The target was the regulatory protein GntR HTH from Thermotogae.

Target sequence: MWFSVDFHSHVPVYIQIKENIKGMILKGKLKVGDYIPSIRALAKDLGVNVNTVARAYRELEQEGIIHAERGEGYVVKKSVEDEIKIETLEELRRIVKKLKSMGIQKEHIQSILDNEFSNGSN

Starting nanobody binder, numbered sequentially like the target: EVQLVESGGGLVQPGGSLRLSCAASGFDFESYNMSWVRQAPGKGLEWVATIYVDDGKEDYVDSVKGRFTISRDNAKKSLYLQMNSLRAEDTAVYYCAKHAYFRRGYEYRGQGTLVTVSS

Computed backbone of the complex, before any changes:
């Protein structure tokens, strides 16, 4: 098993797949030009529907993260690691601004961060 | 243990035909993209053809399009290459290759099967 998904999470499974693949790139576990499994192989490994993986791959390709290479299948596309990180941090900034406008206290946001970092996942 | 065993090579005249087979074992064959690669005497490896699991599509190097057909039989765990209208430049050792996932390149190749095309 290359990674796992949480079927009980409020986060859709296809998003979890996308986040895991992006995370592997950011951590250096996946490099530019590395092969991504066939949709069938990953769906079988994760125990998920083929269409869920297909959607994740389609969206990753639209975002420029992976692409179909003639003779090779899906491969990691060159040179987007810093851009992925920057874009993800900008999303976080937007979410924090929204929470502030709703009156959510800093301590609540901080407890969410602490919980996520202390769950042992990196 | 992953094993790939190629067969079906031999000596054939230009314009002739051969059918290569590859028996696969030790992995979930139907879940992997598979390729044929070849190595002509004194040259590096050349990709020949790939068959994709997800859509069953096939890709070929331009020099063999219309002459070669890749196919698979998942029940028999077997990969095939039908080679028609053979030319002298097709002379090579042909290898069956399993694609690596979350890594670059091919994970395994067999010992190969020799195809010699000469008058």
């Amino acid at each position: 098993m290359w990674f796992s998904v949480d079927f009980h999470s409020h986060v859709p499974v296809y998003i979890q797949i996308k986040e895991n693949i992006k995370g592997m790139i950011l951590k250096g576990k996946l490099k530019v030009g590395d092969y991504i499994p066939s949709i069938r192989a990953l769906a079988k490994d994760l125990g998920v529907n083929v269409n869920t993986v297909a959607r994740a791959y389609r969206e990753l390709e639209q975002e420029g993260i992976i692409h179909a290479e003639r003779g090779e299948g899906y491969v990691v596309k060159k040179s987007v690691e810093d851009e992925i990180k920057i874009e993800t941090l900008e999303e976080l900034r937007r979410i924090v601004k929204k929470l502030k406008s709703m009156g959510i206290q800093k301590e609540h946001i901080q407890s969410i961060l602490d919980n996520e970092f202390s769950n042992g996942s990196n | 243990e992953v094993q790939l065993v190629e067969s079906g090579g031999g000596l054939v005249q230009p314009g002739g035909s051969l059918r290569l087979s590859c028996a696969a074992s030790g992995f979930d064959f139907e879940s992997y993209n598979m390729s044929w690669v070849r190595q002509a005497p004194g040259k590096g490896l050349e990709w020949v053809a790939t068959i994709y699991v997800d859509d069953g599509k096939e890709d070929y190097v331009d020099s063999v399009k219309g002459r070669f057909t890749i196919s698979r039989d998942n029940a028999k765990k077997s990969l095939y290459l039908q080679m028609n209208s053979l030319r002298a430049e097709d002379t090579a050792v042909y290898y069956c290759a399993k694609h690596a996932y979350f890594r670059r390149g091919y994970e395994y190749r067999g010992q190969g099967t020799l195809v010699t095309v000469s008058s």

All structures and changes in binding described here were predicted, not measured.

The first design carried Tyr101→Gln in the binder's CDR3, and the predicted outcome was a large loss of affinity. The tyrosine had rested against Trp2, Pro37 and Ala41 of the target, a largely nonpolar patch. With glutamine, the binder could not be placed with confidence, so its new contacts were unknown. A flexible, polar amide was probably a poor substitute for a broad ring on such a surface. The starting design remained the incumbent, the best so far and the basis for the next mutations.

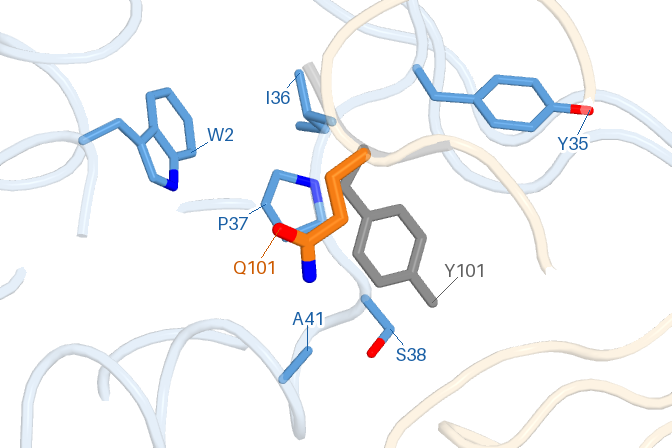
Tyr101→Gln, with the old side chain in gray, the new one in orange and target residues, including Trp2, Pro37 and Ala41, in blue. Only one of the repeated predictions is pictured each time, with dashes for its possible hydrogen bonds; a bond that most other predictions lack is treated as absent in the text.

Ser31→Asp/Tyr101→Asn, compared with the incumbent, produced much looser predicted binding. Ser31 in CDR1 had touched the target's Ala41 and used its backbone to hydrogen-bond to the target's Ser38. No reliable arrangement emerged for the variant. Asparagine removed the ring at 101 while aspartate brought a charge to a close contact, and either could have been responsible.

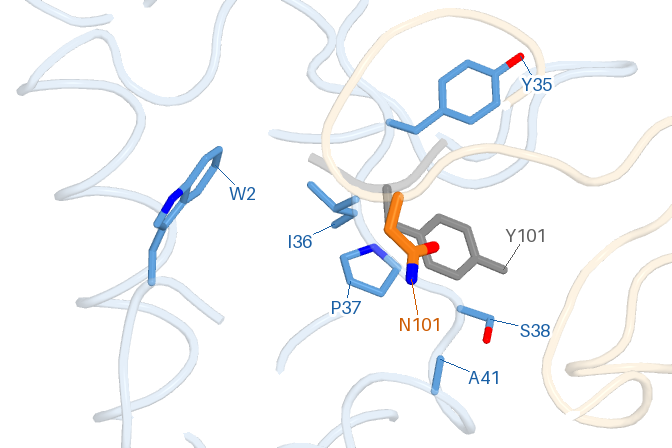
Tyr101→Asn beside target residues Trp2, Pro37, Ser38 and Ala41.

With Glu30→Asp/Tyr101→Ile installed, the nanobody was predicted to be a far inferior binder. Its Glu30 had lain against the target's Arg40, and aspartate kept that charge on a shorter arm. Isoleucine offered a nonpolar surface at 101, but a branched one in place of a flat ring. The new contacts were uncertain. Hydrophobicity alone may not have sufficed at 101, although the two mutations were not separated.

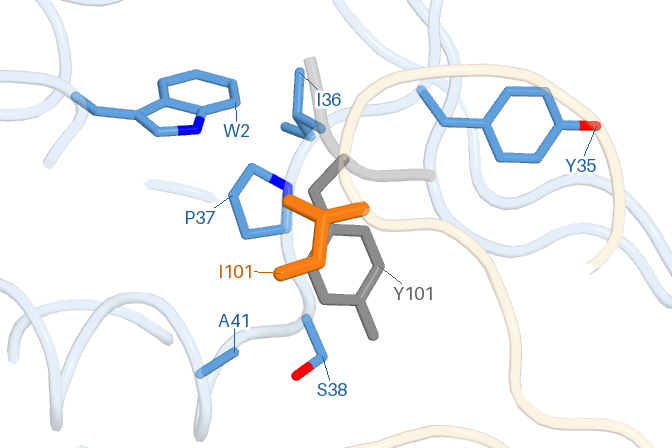
Tyr101→Ile with the target's Trp2, Pro37 and Ala41.

In silico, Asp59→Tyr/Tyr101→Asn sharply lowered affinity for the target. Asp59 in CDR2 had leaned on the target's Arg70 and hydrogen-bonded to the backbone of its neighbor Gly71. A small carboxylate suits a backbone amide beside a positive residue, whereas tyrosine is bulky and neutral. The variant had no dependable pose, and with the ring at 101 also gone, the cost of changing position 59 was unknown.

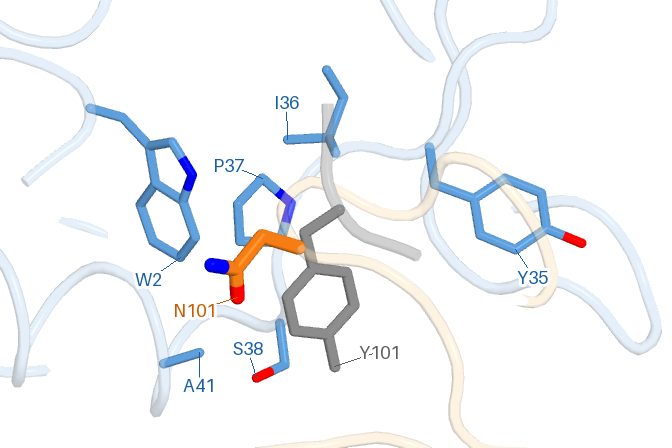
Tyr101→Asn, overlaid on the incumbent's pose, near target residues Trp2, Pro37 and Ala41.

When Tyr52→Pro/Phe102→Leu was assessed, the binder fell far short of the incumbent in predicted affinity. Tyr52 in CDR2 had covered the target's Gly71 and Gly73 and hydrogen-bonded to the Gly71 backbone. Phe102 in CDR3 had nestled among the target's Trp2, Met24, Leu30, Ile36 and Pro37, while pairing backbone to backbone with its Tyr35. Neither replacement could be located reliably. Proline lacks tyrosine's reach and hydroxyl, and leucine may have filled the hydrophobic pocket less fully than a ring.

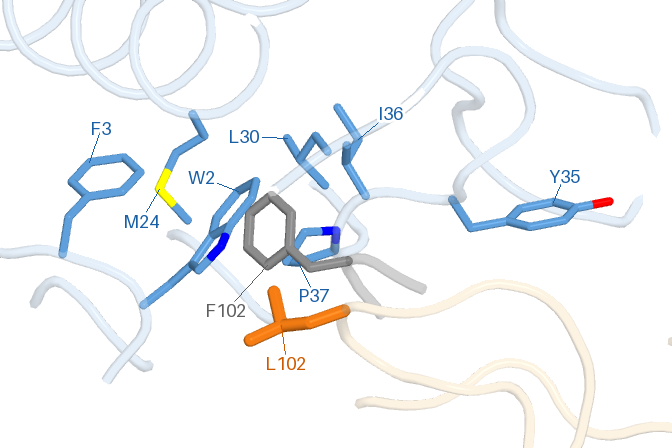
Phe102→Leu among the target's Trp2, Met24, Leu30, Ile36 and Pro37.

For His99→Tyr, the predicted outcome was a large loss of affinity. This CDR3 histidine had sat against the target's Tyr35 and Glu72 and hydrogen-bonded to the Glu72 backbone. Changing it alone left the binding geometry uncertain. Because tyrosine is also aromatic, the result suggested that the site depended on the compact size of the imidazole or on the placement of its nitrogens.

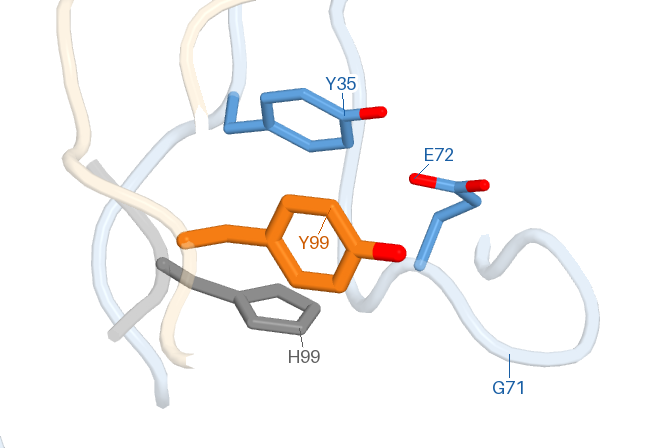
His99→Tyr beside target residues Tyr35, Gly71 and Glu72.

Relative to the incumbent, Asp54→Asn/Asp59→Leu gave much looser computed binding. Asp54 in CDR2 had contacted the target's Ser38 and Ile39 and hydrogen-bonded to the backbone of Ile39 and Arg40, at the start of a target helix. Exposed amides at such a site are natural partners for a carboxylate. Asparagine removed that charge, and a leucine side chain at 59 could not bond to the target's Gly71. No convincing complex was obtained, and both losses may have contributed.

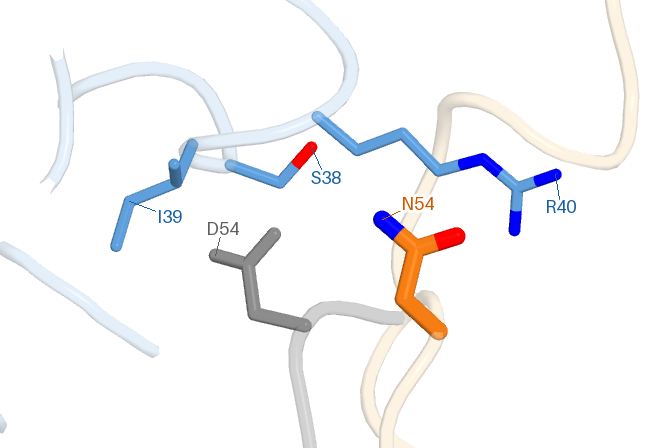
Asp54→Asn, superimposed on the incumbent's pose, with the target's Ser38, Ile39 and Arg40.

Carrying Phe102→Tyr/Gly105→Val, the nanobody was modelled as a far poorer binder. Tyrosine added a hydroxyl to the ring that had occupied the target's hydrophobic pocket, where burying an unpaired polar group would be costly. The binder's Gly105 had only grazed the target's Tyr35, but valine could have crowded that spot or restricted the loop. Without a trustworthy pose, these explanations could not be distinguished.

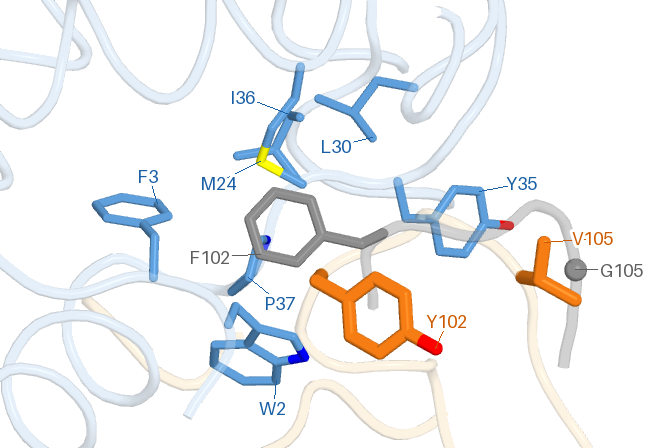
Phe102→Tyr/Gly105→Val, overlaid on the incumbent's pose, near target residues Trp2, Met24, Leu30 and Tyr35.

By computation, Phe102→Val/Gly105→Leu lowered affinity for the target. Valine was probably too short to span the pocket lined by the target's Trp2, Met24 and Leu30, and leucine added bulk where glycine had brushed the target's Tyr35. The variant's placement was uncertain, and the contacts did not explain why this setback was less severe than the preceding ones.

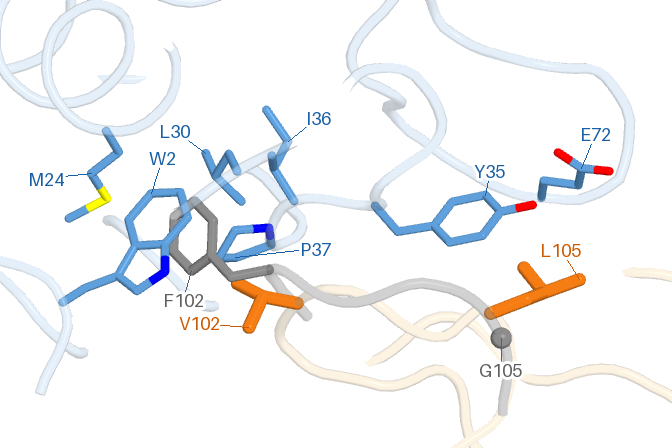
Phe102→Val/Gly105→Leu with the target's Trp2, Met24, Leu30, Tyr35 and Glu72.

On assessment of Ser31→Asp/Tyr101→Phe, the binder was predicted to underperform the incumbent by a wide margin. Phenylalanine preserved the ring that had met the target's Trp2, Pro37 and Ala41, yet no well-defined complex resulted. The tyrosine hydroxyl may have mattered, or aspartate at 31 may have been poorly tolerated beside the target's Ala41. Neither mutation was tested alone.

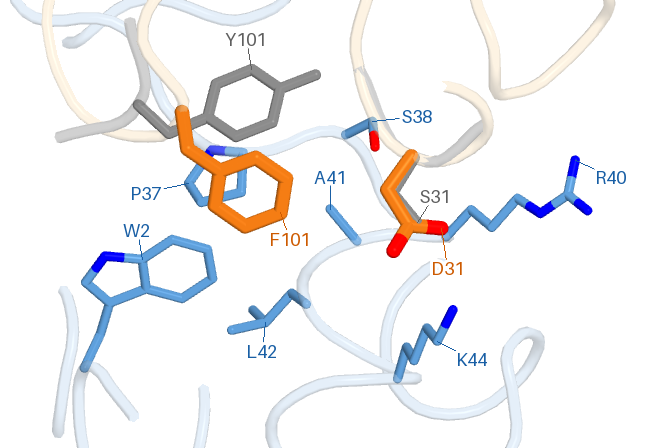
Ser31→Asp/Tyr101→Phe, placed on the incumbent's pose, beside target residues Trp2, Pro37, Ser38, Arg40 and Ala41.

The next design carried Asp54→Gln/Arg104→Ser, and the prediction was a large loss of affinity. Glutamine put a longer, neutral side chain where aspartate had engaged the backbone of the target's Ile39 and Arg40. Arg104 in CDR3 had hydrogen-bonded to the backbone of the target's Val32 and touched the adjacent Gly33, probably beyond the reach of serine. The new contacts could not be assigned, nor the loss divided between the mutations.

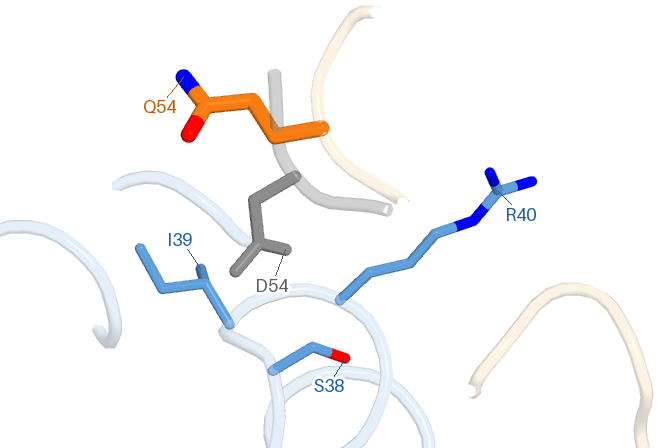
Asp54→Gln, overlaid on the incumbent's pose, with target residues Ser38, Ile39 and Arg40.

Glu107→Asp, compared with the incumbent, produced tighter predicted binding. Neither residue at this CDR3 position made a persistent contact with the target, and elsewhere the binder's Glu30 lost its close contact with the target's Arg40. The contacts therefore did not explain the gain, although a shorter acidic side chain might have influenced the shape of the loop. This design became the incumbent, and Asp107 was carried forward.

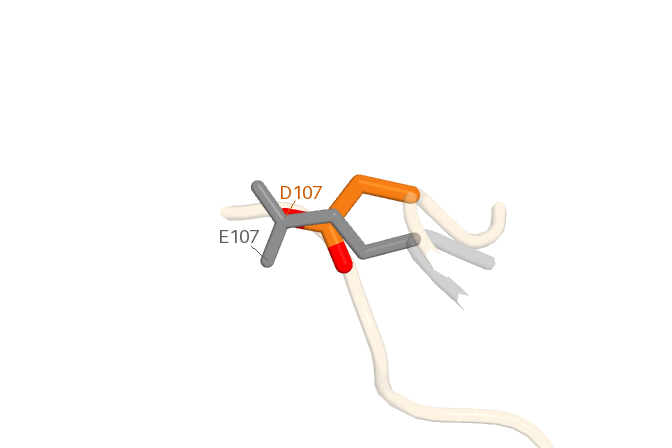
Glu107→Asp in the binder, with no target residue near enough to be drawn.

With Phe102→Lys/Arg104→Asn added, the nanobody was expected to be a far inferior binder. In the new incumbent, Arg104 touched the target's Gly33, bonded through its own backbone to the target's Asp34 and formed a salt bridge with the target's Glu72. Asparagine could not supply that ion pair, while lysine brought a charge to the position facing the hydrophobic pocket. Both were plausible liabilities, but the variant gave no reliable structure in which to examine them.

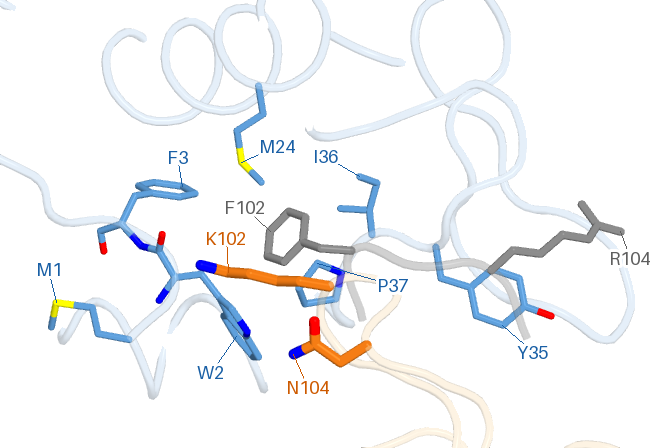
Phe102→Lys/Arg104→Asn, superimposed on the incumbent's pose, near the target's Trp2, Met24, Tyr35 and Pro37.

In silico, Glu30→His/Gly105→Phe greatly reduced affinity for the target. Both original residues had been peripheral, with Glu30 skimming the target's Arg40 and Lys44, and Gly105 its Tyr35. The replacements could not be positioned with confidence. Losing a negative charge near basic residues may have hurt, as may fitting a large ring into a loop position that had no side chain.

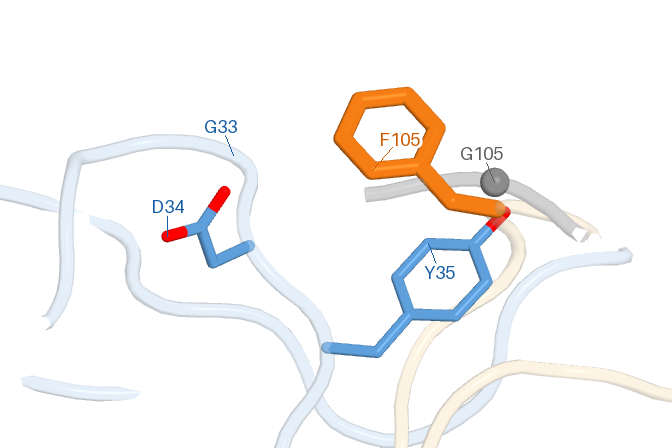
Gly105→Phe, overlaid on the incumbent's pose, beside target residues Gly33, Asp34 and Tyr35.

Assessed alone, Phe102→Asp left the binder far behind the incumbent in predicted affinity. The mutation removed the ring that had fitted among the target's Trp2, Met24, Leu30, Ile36 and Pro37, and no credible pose remained. A small, strongly hydrated carboxylate is ill suited to those surroundings. Here the loss belonged to position 102 itself, and a need for a large, nonpolar ring would also fit the paired designs containing leucine, tyrosine, valine or lysine there.

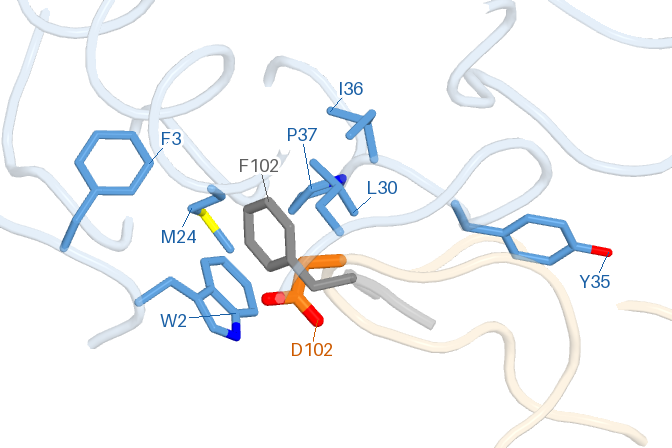
Phe102→Asp, placed on the incumbent's pose, among the target's Trp2, Met24, Leu30, Ile36 and Pro37.

For Asp54→Asn by itself, the predicted outcome was a large loss of affinity. Aspartate had accepted hydrogen bonds from the backbone of the target's Ile39 and Arg40, whereas the contacts of asparagine remained undetermined. Asparagine is nearly the same size, but it is neutral and exchanges an accepting oxygen for a donating NH2 group. The end of the target helix thus appeared to favor the carboxylate itself, consistent with the earlier asparagine and glutamine designs.

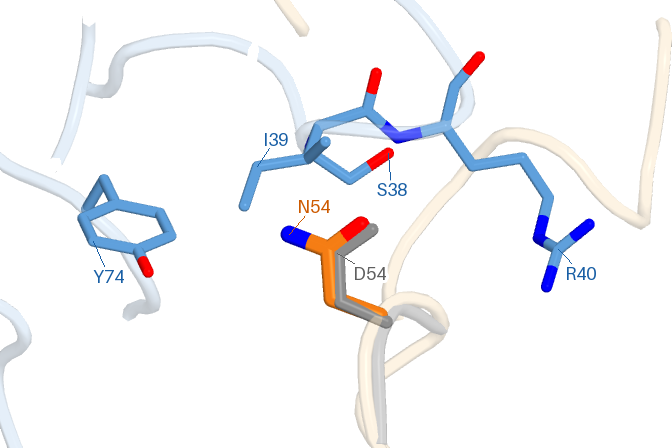
Asp54→Asn, overlaid on the incumbent's pose, with target residues Ser38, Ile39, Arg40 and Tyr74.

Set against the incumbent, Val53→Ala/Arg103→His yielded tighter predicted binding. Val53 in CDR2 had pressed against the target's Arg40, whereas alanine only brushed that residue and the target's Ser38. His103 kept the main-chain hydrogen bond that arginine had made with the target's Tyr35, an interaction open to many side chains. The binder's Asp59 also regained the bond to the target's Gly71 backbone seen in the starting design. A smaller residue at 53 may have let CDR2 settle more comfortably, but neither mutation could be credited alone. Both were retained.

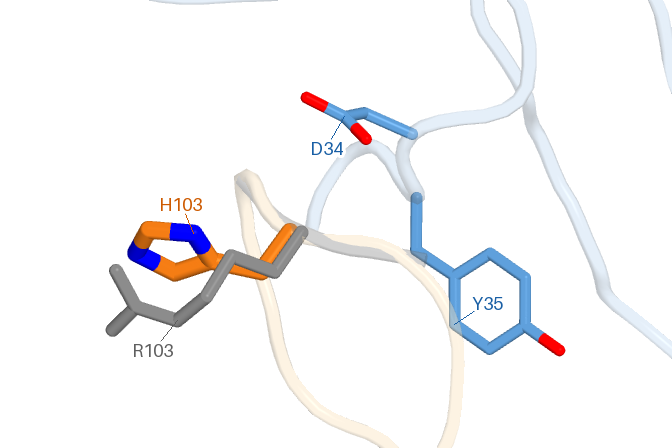
Arg103→His beside the target's Asp34 and Tyr35.

The best design overall was therefore Val53→Ala/Arg103→His/Glu107→Asp. It ranked far above the starting nanobody in predicted binding, and its interface was modelled with moderate confidence.

Final sequence: EVQLVESGGGLVQPGGSLRLSCAASGFDFESYNMSWVRQAPGKGLEWVATIYADDGKEDYVDSVKGRFTISRDNAKKSLYLQMNSLRAEDTAVYYCAKHAYFHRGYDYRGQGTLVTVSS

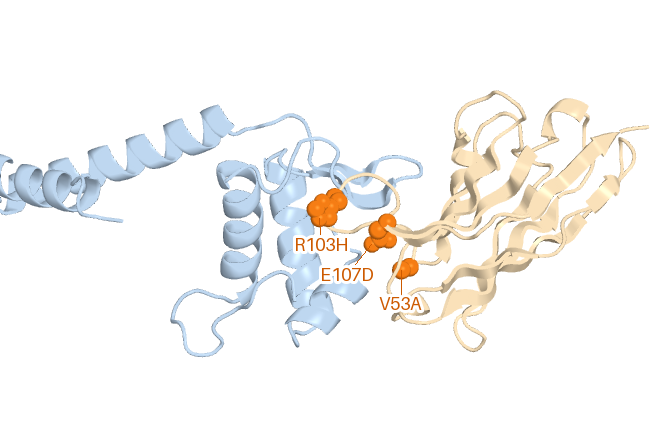
The whole final complex, with the target in pale blue, the binder in pale orange and the side chains of Val53→Ala/Arg103→His/Glu107→Asp as orange spheres.

Taken together, the predictions favored a binder with phenylalanine at 102 for the target's hydrophobic pocket, tyrosine at 101 over the target's Trp2, Pro37 and Ala41, a compact histidine at 99 against the target's Tyr35 and Glu72, and aspartate at 54 for the backbone amides of the target's Ile39 and Arg40. Each preference was supported by a single mutation. Around this core, the binder's Thr50, Tyr52 and Asp59 hydrogen-bonded to the backbone of the target's Gly71, and the binder's Asp28 and Asp62 formed salt bridges with the target's Lys44 and Arg70, respectively, although none of these was tested in isolation.

The predictions disfavored removing the ring at binder position 101 or 102, enlarging 99 to tyrosine and neutralizing 54. Bulk at 105 and aspartate at 31 were also suspect, but only on the evidence of paired mutations. The favored changes left the core side chains intact: a shorter acid at 107, which had no lasting target contact, and a small residue at 53 combined with histidine at 103, where the contact ran through the backbone.